User: The target is GDP-mannose pyrophosphatase from Candidatus Marinimicrobia: MTLTETKIDSQTVFRGRLLHVCKDRVRLPNGKETTREFIIHPGAVVVLPFLDDKTLIFERQFRYPAGKIFIELPAGKIDPGEEIAATGRRELLEETGYIAESWDYLGKSFPGIGYTNEVIHIYIAKNLRLLKQSCDADEFLEIFSCTLEEALAMLDRGEIVDAKTQVALLLAERKLRKT

The starting design is a 63-residue minibinder: MRRVRLFTEIVGSSPGRPEFTAVAALMDADTGEILDGAEEKVPREYKEEVERILEAARRAVNG

Here is the predicted structure of the unmutated complex.
Amino acid sequence: MTLTETKIDSQTVFRGRLLHVCKDRVRLPNGKETTREFIIHPGAVVVLPFLDDKTLIFERQFRYPAGKIFIELPAGKIDPGEEIAATGRRELLEETGYIAESWDYLGKSFPGIGYTNEVIHIYIAKNLRLLKQSCDADEFLEIFSCTLEEALAMLDRGEIVDAKTQVALLLAERKLRKT
Amino acid sequence: MRRVRLFTEIVGSSPGRPEFTAVAALMDADTGEILDGAEEKVPREYKEEVERILEAARRAVNG
Repeated sequence: MTLTETKIDSQTVFRGRLLHVCKDRVRLPNGKETTREFIIHPGAVVVLPFLDDKTLIFERQFRYPAGKIFIELPAGKIDPGEEIAATGRRELLEETGYIAESWDYLGKSFPGIGYTNEVIHIYIAKNLRLLKQSCDADEFLEIFSCTLEEALAMLDRGEIVDAKTQVALLLAERKLRKT
Repeated sequence: MRRVRLFTEIVGSSPGRPEFTAVAALMDADTGEILDGAEEKVPREYKEEVERILEAARRAVNG
């Protein structure tokens, strides 16, 4: 038995500055028709930026939908036509002022497969060099550093609850334990 | 007898952006310390020319 569902037609039901919401009619594997509501997303990159063998750069950022300040790794959406590695370099520079000479792809994660095609690509960045001192007034971020061990302790205590940051930290910890 | 190398990068050059960022950093070849560096917003229309200039500069400095 195939699990595939096939599109019959598609309708954009909302398009704002951020969200692109669709409602499709689809044919199920048993031949019946139903609807699927979902959000089309361009994808994003998250970066684990190592200042040294064990120290990472983090950000604090207010996220309006949840009404909270979150601890996050540097991250941002992929621009139309942008390569994912280029997204990582751009976001790291724009948010932290650092360039990095070493970039390793760690993996990807789909944060909401029931309602979006969003994919988050994860990079480890090393050999960081500070190119500029600060960001302009159009970014409202608080930058700090701590070790991977300290970050994992924060995750254990429930202080890091941003999914992409949790996944990146755990995957990085597993990779480093294998070396 | 300091050995140097040049790091260059273009970021944010997606078709929808009116500008991109050009990065150049002169580094100590042994330690990676930035000796001098710049990042500048450049109008998109110069992307190809800036790419060629940065490549030539890298070749001239790094060999």

Where does it sit?

Expert: Its strands and loops cover a highly charged site. On the target, one part includes loop residue Asp79 and helix residues Arg89, Arg90 and Glu94. Another includes strand residues Ile99, Glu101 and Arg129, with Leu131 and Lys132 in a loop. All structures and shifts in binding here come from computation, not measurement. Each design is built on and compared with the best so far, called the reference.

User: What does Val11→Asn do to the binder?

Expert: Val11, in the first strand, rests against the target's Arg89 and Arg90. Predicted affinity is about the same, so the starting design remains the reference. Asn11 touches the same arginines, suggesting that this spot tolerates a small polar side chain.

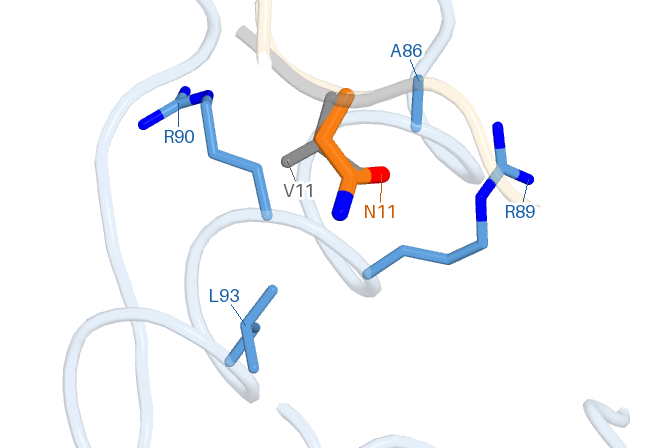
Val11→Asn near the target's Arg89, Arg90 and Leu93, with the old side chain gray, the new one orange and target residues blue. Dashes in these pictures mark polar contacts in a single prediction; the discussion ignores those that don't recur across predictions.

User: And Ala38→Asp/Glu39→Ile?

Expert: In the third strand, Ala38 grazes the target's Leu131, while Glu39 lies against Leu131 and forms a salt bridge with Lys132. The pair is predicted to impair binding greatly. The binder cannot be placed reliably, so its new contacts are unknown. A carboxylate beside a leucine may be costly, but neither change is tested alone.

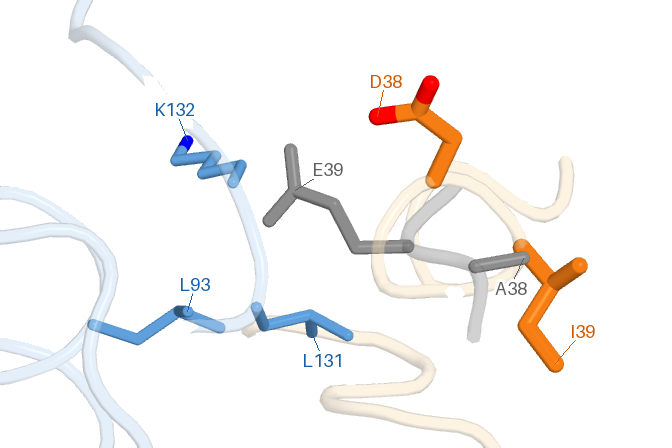
Ala38→Asp/Glu39→Ile with the target's Leu93, Leu131 and Lys132.

User: What about Arg5→Tyr/Met27→Phe?

Expert: Arg5, in the first strand, pairs with the target's Glu101, and Met27, in the second, touches Glu101 and Arg129. Predicted affinity is lower, and the binding geometry is uncertain. Losing the salt bridge could explain this, as could crowding by the aromatic rings.

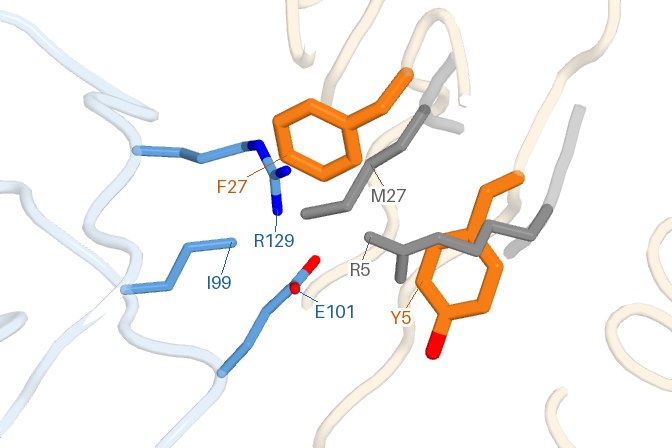
Arg5→Tyr/Met27→Phe beside the target's Ile99, Glu101 and Arg129.

User: How does Arg5→Leu/Phe7→Asn fare?

Expert: Alongside Arg5 and its salt bridge, Phe7 lies on the target's Ile99 and Glu101. This design has far lower predicted affinity, with no dependable placement. It removes both a positive charge and a hydrophobic ring, and either may matter.

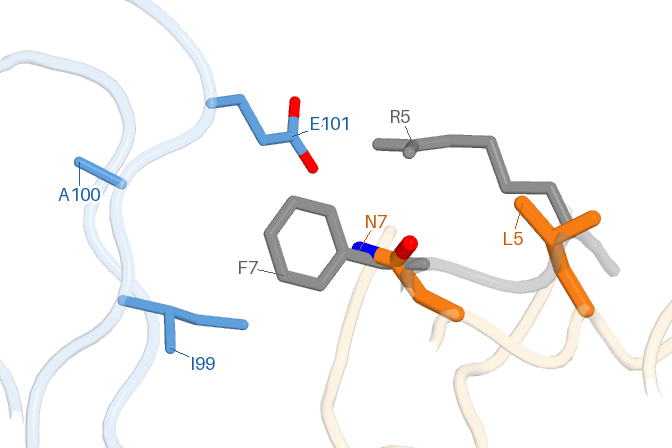
Arg5→Leu/Phe7→Asn with the target's Ile99, Ala100 and Glu101.

User: What happens with Gly32→Glu?

Expert: Gly32, in a binder loop, hydrogen-bonds through its backbone to the target's Arg129. The change is predicted to impair binding, and the new contacts are unresolved. A glutamate near an arginine looks attractive, but glycine may permit a backbone shape that the hydrogen bond needs.

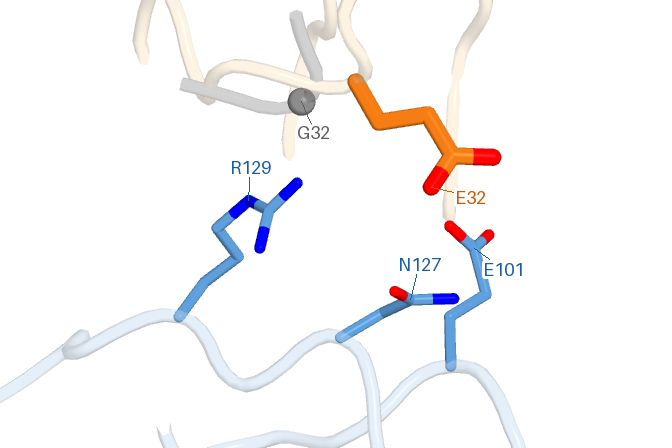
Gly32→Glu near the target's Glu101, Asn127 and Arg129.

User: And Ser14→Phe/Pro15→Phe?

Expert: In another binder loop, Ser14 hydrogen-bonds to the target's Asp79, and Pro15 brushes Pro80. Predicted affinity falls, and no clear arrangement emerges. Phenylalanine lacks serine's hydroxyl, and replacing proline may also loosen the loop.

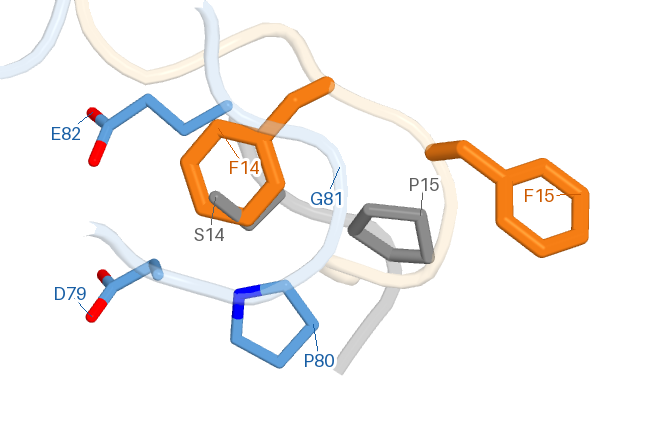
Ser14→Phe/Pro15→Phe beside the target loop from Asp79 to Glu82.

User: What does Glu9→Gln/Arg17→His do?

Expert: Glu9, in the first strand, forms a salt bridge with the target's Arg89. Loop residue Arg17 bridges to the target's Asp79 and Glu94, despite lying against the like-charged Arg90. The changes are predicted to impair binding and leave the binder's position in doubt. Both replacements are largely neutral, so lost charge pairing is a plausible cause.

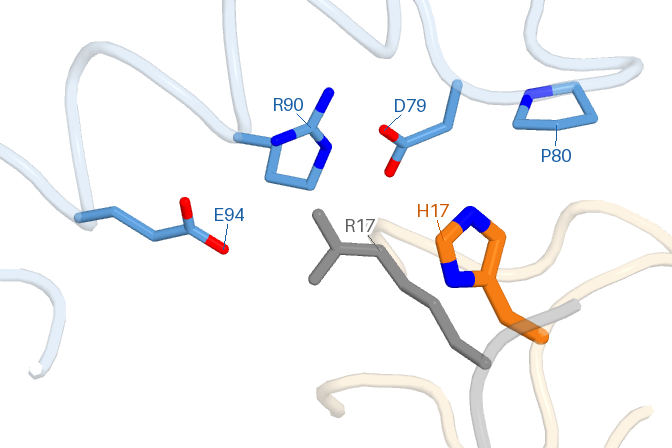
Arg17→His with the target's Asp79, Arg90 and Glu94.

User: How about Phe7→Tyr/Val23→Glu?

Expert: Phe7 covers the target's Ile99 and Glu101, and second-strand Val23 meets Leu131. Predicted affinity is much lower, without a trustworthy model of the complex. Burying a charge against leucine is a likely problem, though the tyrosine hydroxyl could contribute.

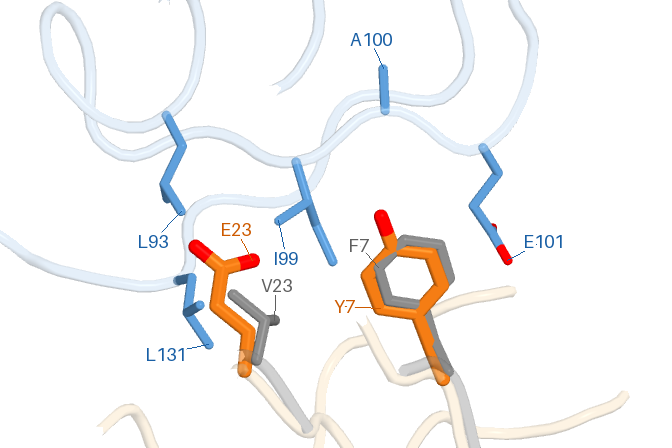
Phe7→Tyr/Val23→Glu near the target's Ile99, Glu101 and Leu131.

User: And Thr31→Arg/Glu39→His?

Expert: Loop residue Thr31 makes a backbone hydrogen bond to the target's Arg129, while Glu39 contacts Leu131 and pairs with Lys132. This design is predicted to impair binding. Its contacts are uncertain, but a more positive binder surface may be unwelcome near Arg129 and Lys132.

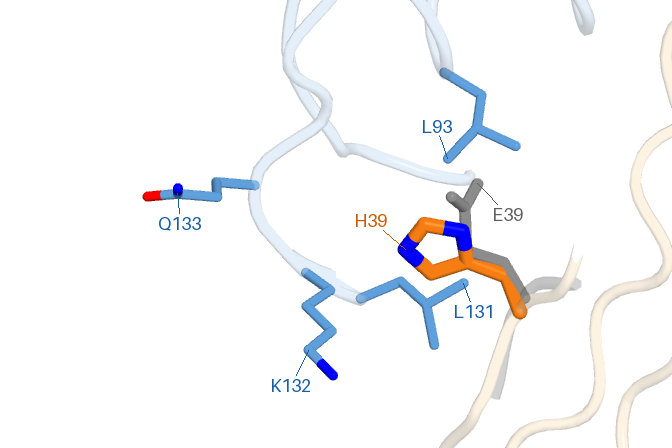
Glu39→His beside the target's Leu131, Lys132 and Gln133.

User: What comes of Val11→Asn/Glu39→Ala?

Expert: The reference still has Val11 against the target's Arg89 and Arg90, and Glu39 against Leu131 and Lys132. Predicted affinity is far higher, and this design becomes the reference. Asn11 hydrogen-bonds to the backbone of the target's Arg89 and touches Arg90 and Leu93, while Ala39 only skims Leu131 and Lys132.

The salt bridge to Lys132 is therefore dispensable here. Since Asn11 alone makes little difference, the gain seems to need Ala39, by itself or in combination. Perhaps the smaller side chain lets the binder settle where Asn11 can reach the helix backbone.

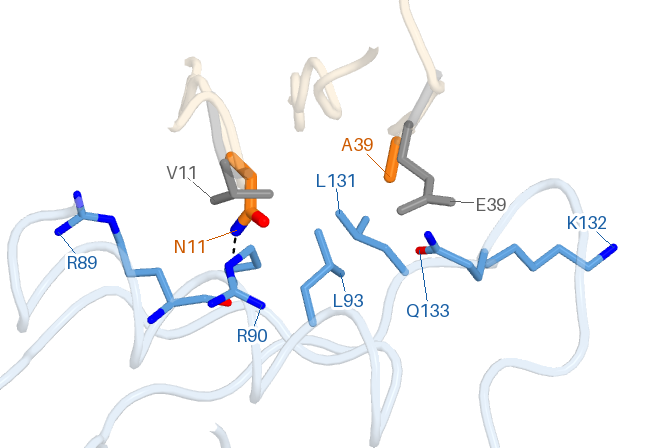
Val11→Asn/Glu39→Ala with the target's Arg89, Arg90, Leu93, Leu131 and Lys132.

User: What about Arg17→Trp/Gly32→Glu?

Expert: Arg17 pairs with the target's Asp79 and Glu94, and the Gly32 backbone bonds to Arg129. The combination is predicted to impair binding severely, and no reliable placement results. Gly32→Glu is already unfavorable in the starting design, and losing the arginine's salt bridges probably adds to the cost.

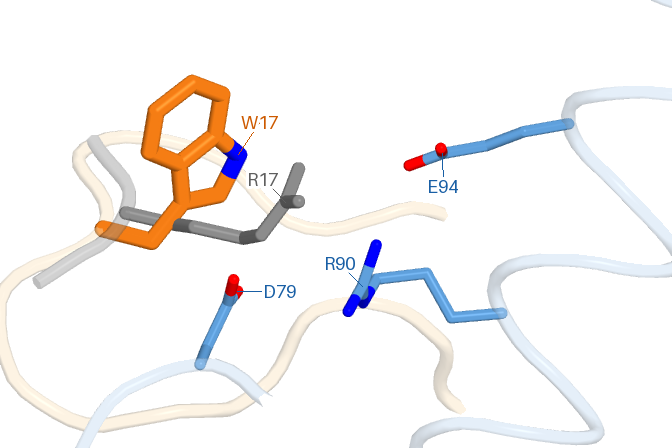
Arg17→Trp among the target's Asp79, Arg90 and Glu94.

User: How does Ile34→Val fare?

Expert: Ile34, in a binder loop, leans on the target's Arg129 and Leu131. The change is predicted to improve binding, so Val34 joins Asn11 and Ala39 in the reference. Valine, shorter by one carbon, touches the same residues, so the contacts do not explain the gain.

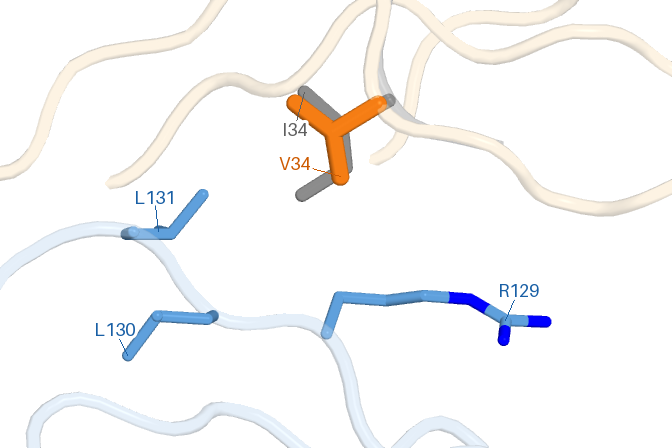
Ile34→Val beside the target's Arg129, Leu130 and Leu131.

User: And Ser13→Ala/Met27→Leu?

Expert: Loop residue Ser13 has no lasting contact with the target, while Met27 touches the target's Glu101 and Arg129. Predicted affinity is higher, and both changes enter the reference. Ala13 likewise makes no persistent contact, and Leu27 keeps only Arg129. The less flexible leucine may fit better, or alanine may influence the loop, but their effects cannot be separated.

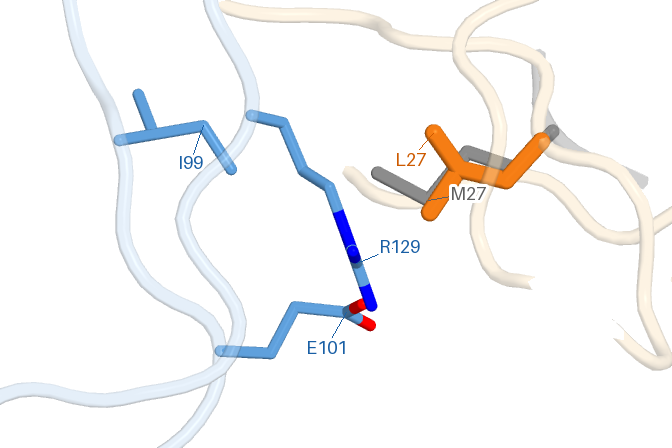
Met27→Leu near the target's Ile99, Glu101 and Arg129.

User: What does Arg5→Asn/Pro15→Gln do?

Expert: In this reference, Arg5 pairs with the target's Glu101 near the like-charged Arg129, and Pro15 rests on Gly81. Predicted affinity drops sharply, so the reference stands. Asn5 has no stable partner, and Gln15 just grazes the target's Pro80. The binder's Phe7, Val23 and Leu27 also lose contact with Glu101, Ile99 and Arg129, respectively. The salt bridge may hold this side of the sheet in place, although losing the proline could matter too.

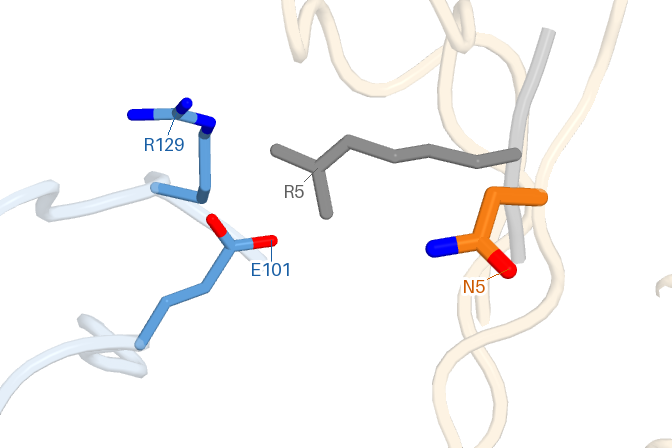
Arg5→Asn with the target's Glu101 and Arg129.

User: How about Gly12→Ala/Leu27→Met?

Expert: Loop residue Gly12 lightly touches the target's Arg90, and Leu27 sits against Arg129. The pair is predicted to impair binding greatly and is not kept. Ala12 presses on Arg90 and Met27 regains Glu101, but the binder's Thr21 and Val23 lose contact with the target's Leu93 and Ile99, respectively. The added methyl group or the longer methionine may shift the sheet off these hydrophobic residues.

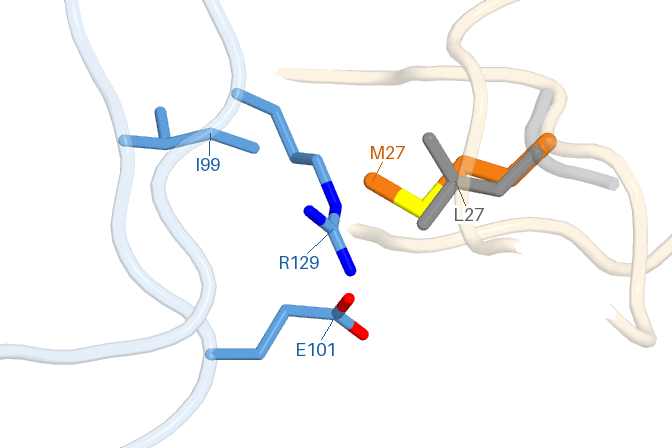
Leu27→Met beside the target's Ile99, Glu101 and Arg129.

User: Which design is best overall?

Expert: The one carrying Val11→Asn/Ser13→Ala/Met27→Leu/Ile34→Val/Glu39→Ala has far higher predicted affinity than the start, and its interface is modelled with confidence. Its sequence is: MRRVRLFTEINGASPGRPEFTAVAALLDADTGEVLDGAAEKVPREYKEEVERILEAARRAVNG

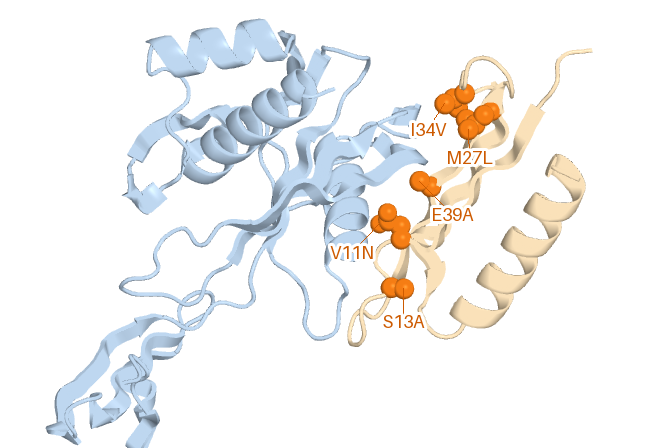
The final complex, with the target pale blue, the binder pale orange and side chains that differ from the start as orange spheres.

User: What does this target want from a binder?

Expert: The predictions favor matched charges around a hydrophobic patch. The binder's Arg5 pairs with the target's Glu101, Glu9 with Arg89, and Arg17 with Asp79 and Glu94. The binder's uncharged Phe7, Thr21 and Val23 cover the patch formed by Leu93, Ile99 and Leu131. Small polar side chains add hydrogen bonds, from Asn11 to the target's Arg89 backbone and from Ser14 to Asp79 and Glu82.

Near the target's Arg129 and Lys132, the predictions favor compact, neutral binder residues. Leu27 and Val34 rest on Arg129, while Gly32 and Ala39 make backbone hydrogen bonds to Arg129 and Lys132, respectively.

They disfavor glutamate at binder position 32. They also argue against removing the charges at 5, 9 and 17, placing acids beside the target's Leu131, adding aromatic rings at 14, 15 or 27, and enlarging Gly12, though those cautions rest on paired changes and are less certain for any single position.